Designing a minibinder against an Acinetobacter DUF2147 domain-containing protein

Target sequence: MKFSCSLFVLSSLCAFSSFAATDPLVGKWKTIDDKTGYSLSDVMIEKDKNNSYKAVIVSTREIPGAVKIENCSKCDGIHKNQPIVGMTTLSHLQLDNAKDSTYSHGQFLDPFTGLRYDAYARLSNNGKHLRIRGTSTENGGGRNITWVKY

Starting binder sequence: MEEKIYKEVLENPKYRELLEKIAKKYGVDYELILEILPETFEAYVEMIEDGYDEDFSSEEAKALFKVIKELYEEIKKEKKQ

Modelled complex:
Amino acid sequence: MKFSCSLFVLSSLCAFSSFAATDPLVGKWKTIDDKTGYSLSDVMIEKDKNNSYKAVIVSTREIPGAVKIENCSKCDGIHKNQPIVGMTTLSHLQLDNAKDSTYSHGQFLDPFTGLRYDAYARLSNNGKHLRIRGTSTENGGGRNITWVKY
Amino acid sequence: MEEKIYKEVLENPKYRELLEKIAKKYGVDYELILEILPETFEAYVEMIEDGYDEDFSSEEAKALFKVIKELYEEIKKEKKQ
Repeated sequence: MKFSCSLFVLSSLCAFSSFAATDPLVGKWKTIDDKTGYSLSDVMIEKDKNNSYKAVIVSTREIPGAVKIENCSKCDGIHKNQPIVGMTTLSHLQLDNAKDSTYSHGQFLDPFTGLRYDAYARLSNNGKHLRIRGTSTENGGGRNITWVKY
Repeated sequence: MEEKIYKEVLENPKYRELLEKIAKKYGVDYELILEILPETFEAYVEMIEDGYDEDFSSEEAKALFKVIKELYEEIKKEKKQ
């Protein structure tokens, strides 16, 4: 009757190589310091086994003419006076809504001030910009930070 | 491609002159922009190419972004001619 063309569609089981899309958040990012506008560090974002994300600082830079800052002198606890390179600056971030590319429940540690923030993030449609909204756990102040994938 | 605009600005007196004009318009120190690290410039170009508007917390950072955005747009316009 009328379904013979539909059988041809059955070969749709031919393996479209599933585009095992790389996780769009995973990879290397340039950070932009929201106060100065300079990109002062690079980070690597990884996904761990709890389906959460962390970002580790892999390099730092200075504003031209500024003194190099290598350790988190203003951090408390285990990060006090520890090297900034190798530090986890973003952690516990979880995919909240894949449709909107939103992430929540993150914890952001600013390696230059030692301040900590509750973090929410949104990934841009092309996957190249991560907007991070941080709310300080210490003084209630907020920040908007952009990371750029490279 | 990501470094192309930055390198063209450094190597082309016409583009450096354009940058100086735009920097003055927004009250940005021209010499500071010439000393900007390529990583910052590259990040801004990528944002601008994707149509992203940055929400910086300081007027200085906002002005720097506007200078690089206008420069990029003028270079692109010129190349389409």

Every structure and binding outcome described here comes from computation, and none has been measured.

1. The first variant, F56M, replaces a binder loop phenylalanine that rests against target I32 and D34. The calculation rates it about level with the starting design, which remains the incumbent. M56 finds no lasting contact, and binder S57 loses its hydrogen bonds to the backbone of target D34, although binder S58 forms one there instead. This substitute bond may help explain why the loop tolerates losing the ring.

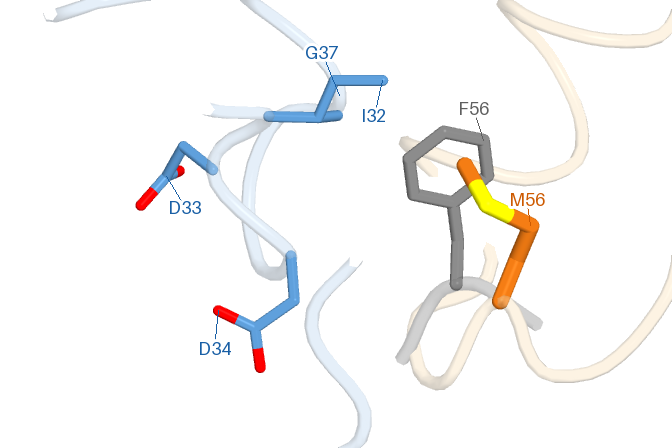
F56M beside target I32, D33, D34 and G37, with the old side chain in gray, the new one in orange and the target's residues in blue. The close-ups each come from a single predicted structure, whose polar contacts are dashed; only those that persist from model to model count as bonds in the text.

2. In helix 5 of the binder, L64 lies against target Y38, and this variant makes the replacement L64F. The modelled interface is no better or worse, so leucine stays. F64 only grazes target G37, and binder E39 loses its packing against target K30. A ring might be expected to pair well with a tyrosine, but this one does not take over the leucine's contact with Y38.

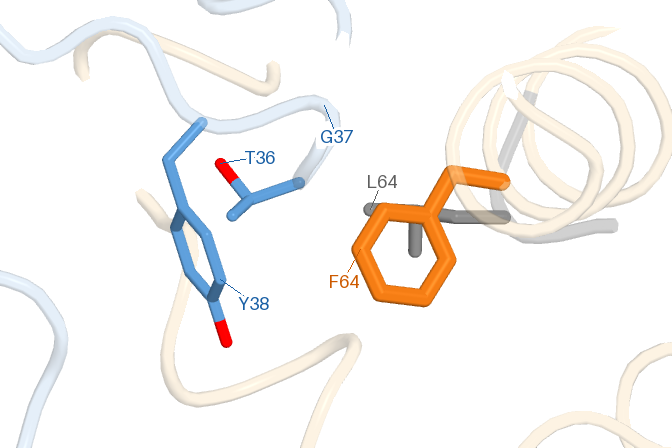
L64F near target T36, G37 and Y38.

3. E39W/Y44M changes a binder loop glutamate that touches target K30 and R61, along with a helix 4 tyrosine that lies against target I32 and G37 and hydrogen bonds to the G37 backbone. Predicted binding is essentially unchanged, and the pair is dropped. W39 retains the contact with R61 and M44 the contact with G37, but the tyrosine's hydrogen bond is gone, as is one from binder S57 to target D34. Either both replacements are tolerated or their effects cancel.

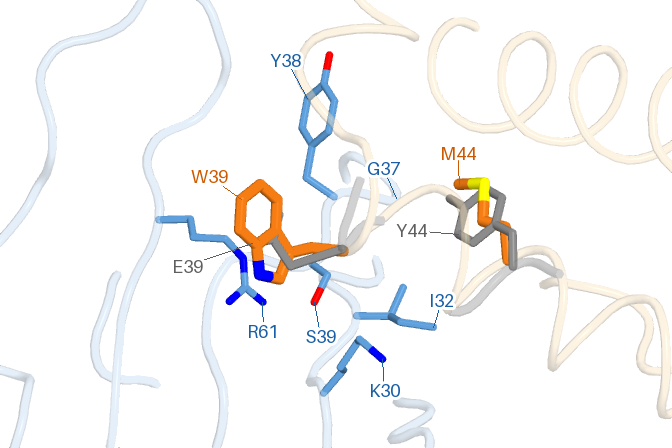
E39W/Y44M with target K30, I32, G37, Y38, S39 and R61.

4. Y52L replaces a binder loop residue that sits against the target's strands at R131 and T146 and hydrogen bonds to T146. The calculation shows no preference, and the starting design remains the incumbent. L52 leans on target H129 instead. Leucine cannot supply the hydrogen bond, but its contact with the histidine may offset the loss.

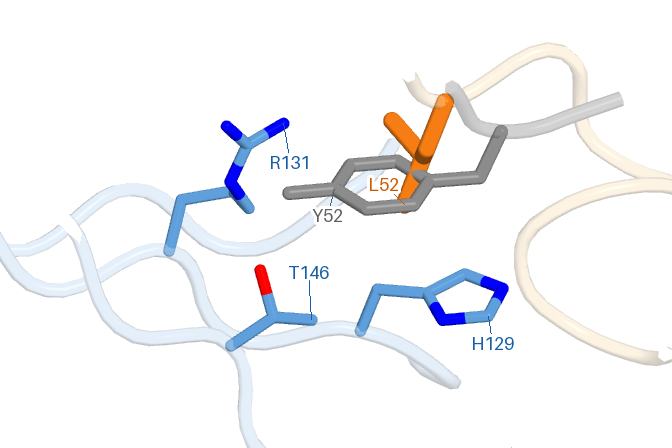
Y52L beside target H129, R131 and T146.

5. E35K reverses the charge of a residue in binder helix 3 that touches target P64. The variant is predicted to bind more tightly and becomes the incumbent. K35 itself only brushes P64, but binder E39 now forms salt bridges with target K30 and R61, while also approaching the like charge of target D42. Binder A43 loses contact with target I32, and binder D50 its hydrogen bond to target N126. The benefit may be indirect, since removing a negative charge from this acidic stretch of the binder could let nearby side chains settle differently.

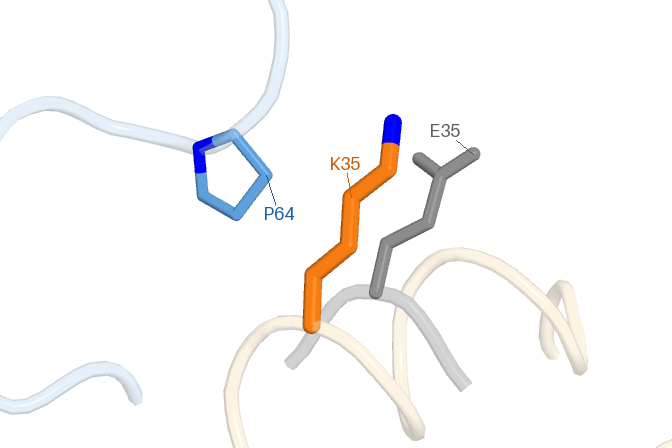
E35K next to target P64.

6. Binder Y44, which in the incumbent touches target I32 and hydrogen bonds to the backbone of target G37, is changed by Y44H. The modelled interface improves, and the histidine is carried forward. H44 keeps the hydrogen bond and gives up the contact with I32. Binder A43 and M47 now meet I32, and binder T40 meets target Y38, while the salt bridges of binder E39 disappear. A smaller ring that can still bond to the backbone probably lets helix 4 fit more closely, a combination that the earlier methionine could not offer.

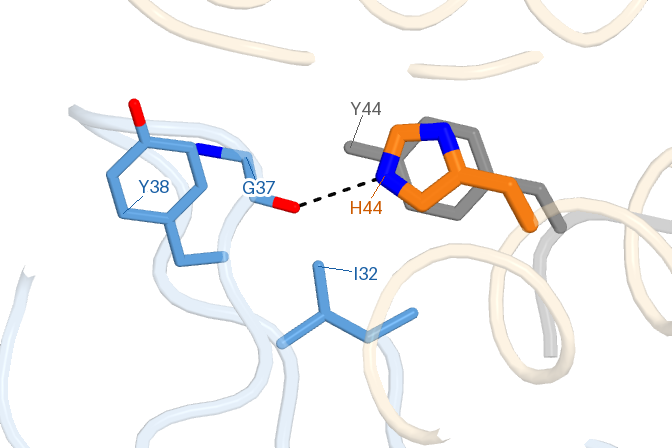
Y44H with target I32, G37 and Y38.

7. S58Y places a large aromatic side chain in a binder loop, where serine hydrogen bonds to the backbone of target K35. This variant is strongly disfavored by the calculation and is discarded. The binder can no longer be placed on the target with confidence, so there are no reliable new contacts to read. A plausible cause is that tyrosine cannot fit where a short serine reaches the target's main chain.

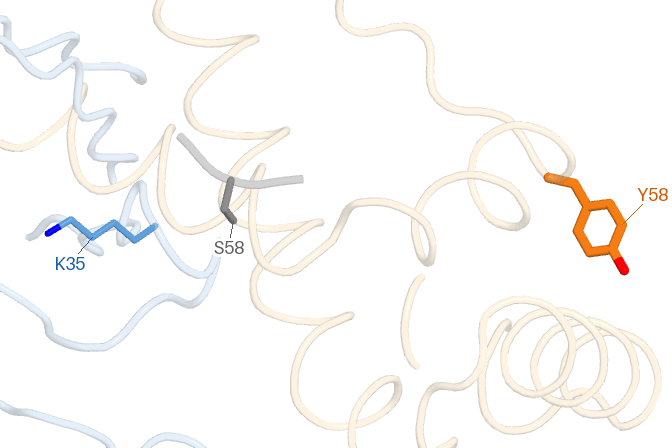
S58Y near target K35, with the variant laid onto the earlier design's pose.

8. L32F/A61P alters a leucine in binder helix 3 that touches target Y38 and P64, and an alanine in helix 5 that touches target T36. Predicted binding is far weaker, and the incumbent stands. Here too the calculation finds no trustworthy arrangement of the complex. Proline lacks an amide hydrogen and could distort helix 5, while phenylalanine could crowd the space beside Y38. Either replacement, or both, may be responsible.

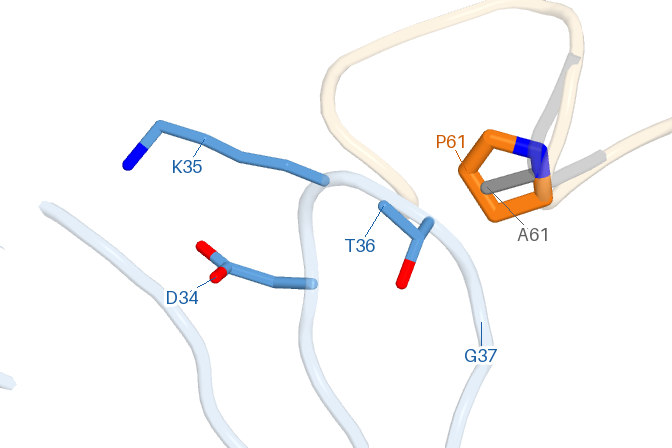
A61P beside target D34, K35, T36 and G37.

9. I5L/E46T pairs a replacement in binder helix 1, where I5 has no persistent target contact, with one in helix 4, where E46 touches target V148 and hydrogen bonds through its backbone to target H129. The calculation favors the variant, and both replacements enter the incumbent. L5 likewise makes no lasting contact, T46 stays against V148, and binder E39 regains its salt bridges to target K30 and R61, again close to target D42. A compact, uncharged threonine may suit the valine better than glutamate does. However, L5 could act through the binder's own fold, so neither replacement can be credited alone.

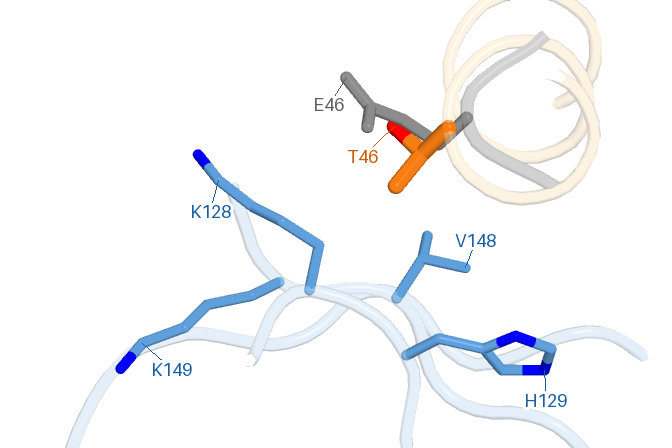
E46T with target K128, H129, V148 and K149.

10. A61G removes the methyl group from the binder alanine that touches target T36. The modelled interface holds steady, and alanine is retained. G61 skims target K35, T36 and G37, while binder S58 adds a backbone hydrogen bond and packing with target K35, and binder E60 bonds to target Y38. In exchange, hydrogen bonds from binder D55 to target N144 and from binder S57 to target D34 are lost, as is the contact of binder L64 with target G37. These gains and losses appear to balance.

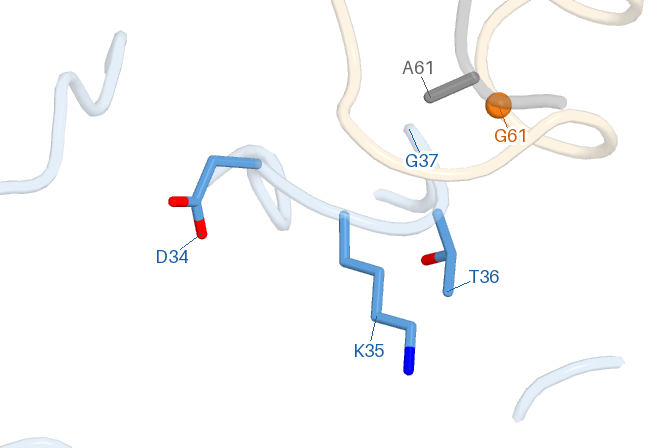
A61G beside target D34, K35, T36 and G37.

11. E54F/D55Y exchanges adjacent acidic residues in a binder loop for aromatic ones. In the incumbent, E54 hydrogen bonds to target T146 and D55 to target N144. The modelled interface deteriorates sharply, and neither replacement is kept. F54 lies along target N144, I145 and T146, but Y55 finds no stable partner. Farther away, binder I22 and Y26 reach the target loop at K35, T36 and Y38, while binder L32 leaves target Y38 and binder K35 and I36 leave target P64. Such distant changes suggest that the pair shifts the whole binder into a poorer position.

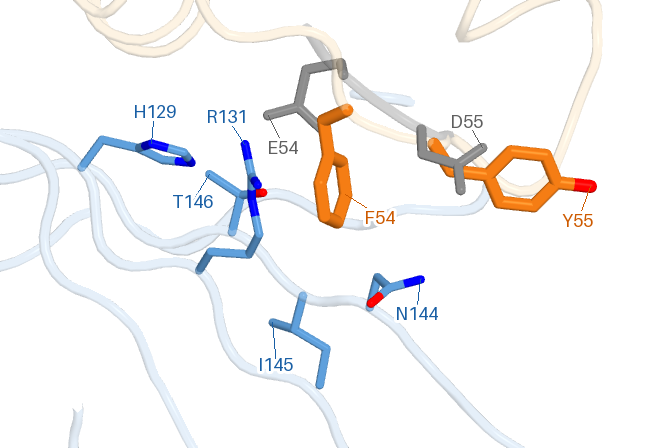
E54F/D55Y with target H129, R131, N144, I145 and T146.

12. E39G removes the binder side chain that forms salt bridges with target K30 and R61 and lies near target D42. The variant is predicted to bind more tightly and takes over as the incumbent. G39 makes only glancing contact with target K30, S39 and R61. Binder K35 and I36 now reach target I63, and binder A43 reaches target K30, although binder L32 and I36 leave target P64 and binder T40 leaves target Y38. Relief of repulsion from D42 may contribute, but the uncharged tryptophan tried alongside Y44M brought no gain. Glycine's small size or flexibility may therefore matter too, allowing a closer fit that outweighs the salt bridges.

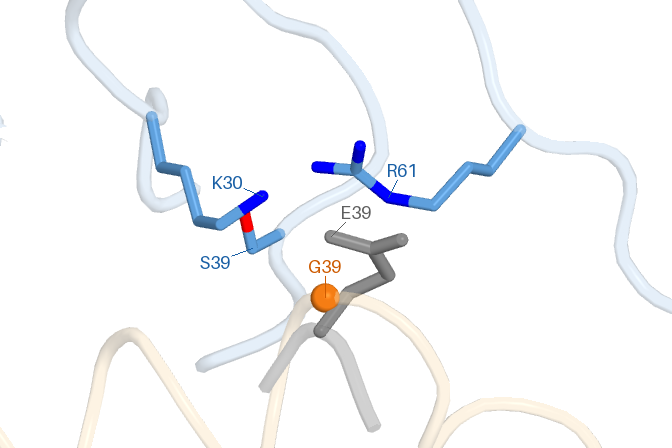
E39G beside target K30, S39 and R61.

13. Binder D55 now touches target R131 and N144, with a salt bridge to the arginine and a hydrogen bond to the asparagine. D55L puts a nonpolar side chain of similar shape in its place. The calculation finds little difference, so aspartate stays. L55 still rests on both residues, and binder M47 gains contact with target T146. Packing apparently compensates for the polar bonds, which suggests that loss of this charge alone does not explain the result for E54F/D55Y.

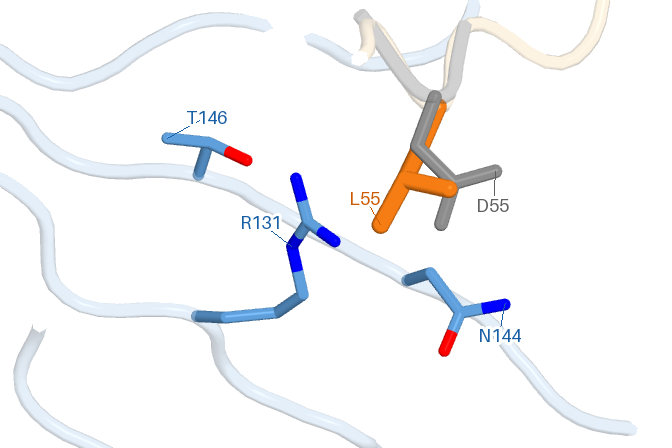
D55L with target R131, N144 and T146.

14. E3W/T40N changes a residue in binder helix 1 with no lasting target contact, and a helix 4 threonine that hydrogen bonds to the backbone of target S39. The variant is predicted to bind much more weakly and is set aside. W3 has no regular partner on the target, whereas N40 bonds to the backbones of both G37 and S39 and touches Y38. Binder A43, T46 and M47 gain contacts with target V148, K128 and T146, respectively, but binder K35 and I36 lose target I63, and binder F56 loses target D34. Asparagine may pull helix 4 into a less favorable position, although the tryptophan's share is not separated.

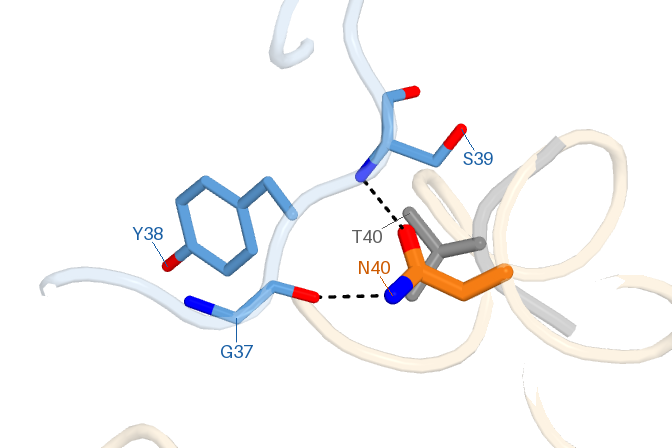
T40N beside target G37, Y38 and S39.

15. I36F enlarges a residue in binder helix 3 that sits against target Y38 and I63. The calculation disfavors it by a wide margin, and isoleucine remains. F36 keeps both contacts and adds target L40 and P64, and binder T40, A43 and T46 also gain contacts. However, binder K35 loses target I63, binder A43 loses target K30, and binder Y52 loses its hydrogen bond to target R131. The ring may act as a wedge, filling its own hydrophobic site while disturbing the fit elsewhere.

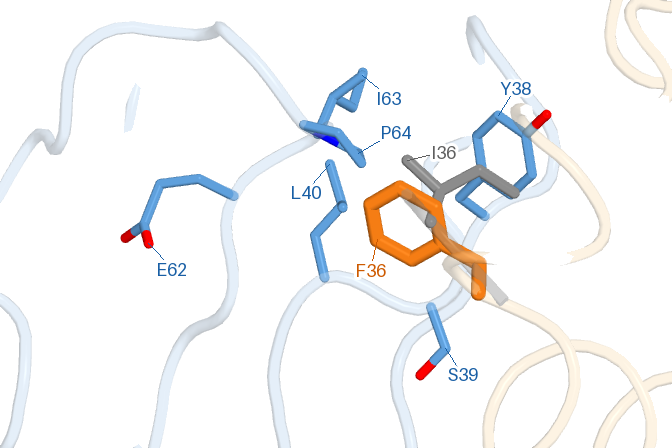
I36F among target Y38, S39, L40, E62, I63 and P64.

16. E3F replaces the glutamate in binder helix 1 that has no persistent contact with the target. Predicted binding stays about the same, and the incumbent is kept. F3 does not engage the target either. Tolerance of an aromatic residue here points toward T40N as the harmful part of E3W/T40N, though phenylalanine is an imperfect stand-in for tryptophan.

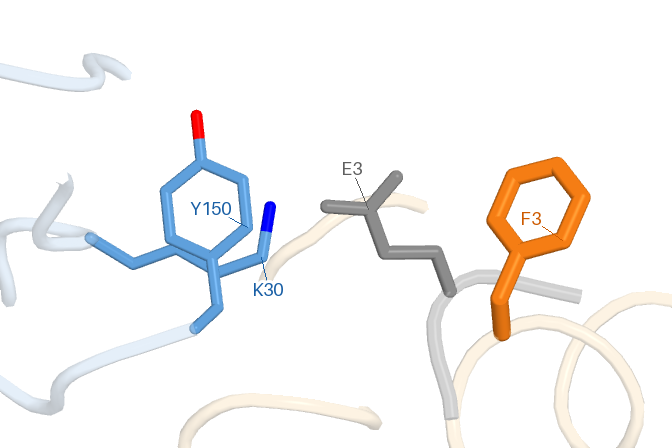
E3F with target K30 and Y150.

The best design overall is the variant from trial 12, which carries I5L/E35K/E39G/Y44H/E46T. It is predicted to bind much more tightly than the starting design, and its interface is modelled with confidence.

Final binder sequence: MEEKLYKEVLENPKYRELLEKIAKKYGVDYELILKILPGTFEAHVTMIEDGYDEDFSSEEAKALFKVIKELYEEIKKEKKQ

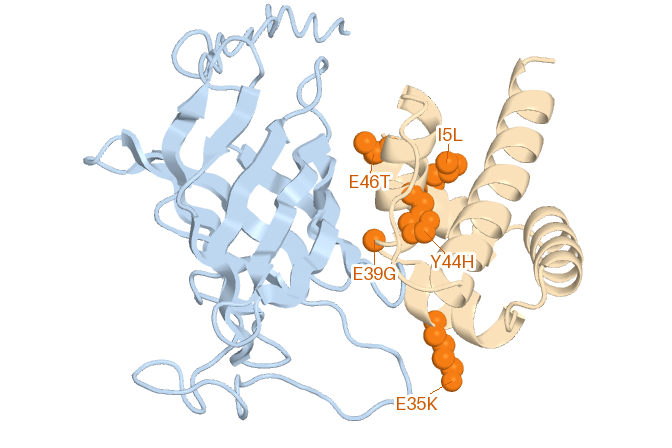
The whole final complex, with the target in pale blue, the binder in pale orange and the side chains that differ from the start as orange spheres.

Against this target, the predictions favor a close fit along the loop from D34 to S39, with hydrogen bonds to its backbone. Binder T40, H44, S57 and S58 supply these bonds, so compact polar side chains suit those positions. Binder F56, A61 and L64 rest against the same loop, and the calculation tolerates methionine, glycine and phenylalanine there, respectively. Beside target Y38, I63 and P64, it prefers isoleucine to phenylalanine at binder position 36 and lysine to glutamate at 35. Near target K30 and R61 it favors glycine at 39, with the small binder A43 against target K30 and I32.

On the target's strands, binder T46 meets V148, a replacement favored together with I5L. Binder D50, Y52 and D55 cover the patch formed by target N126, H129, R131, N144 and T146, where leucine serves about as well at either 52 or 55. The predictions argue against aromatic bulk at binder positions 36 and 58, and against the combinations L32F/A61P, E54F/D55Y and E3W/T40N. Overall, they favor modest side chains that let the binder settle against the target over replacements that add local contacts at the expense of the wider fit.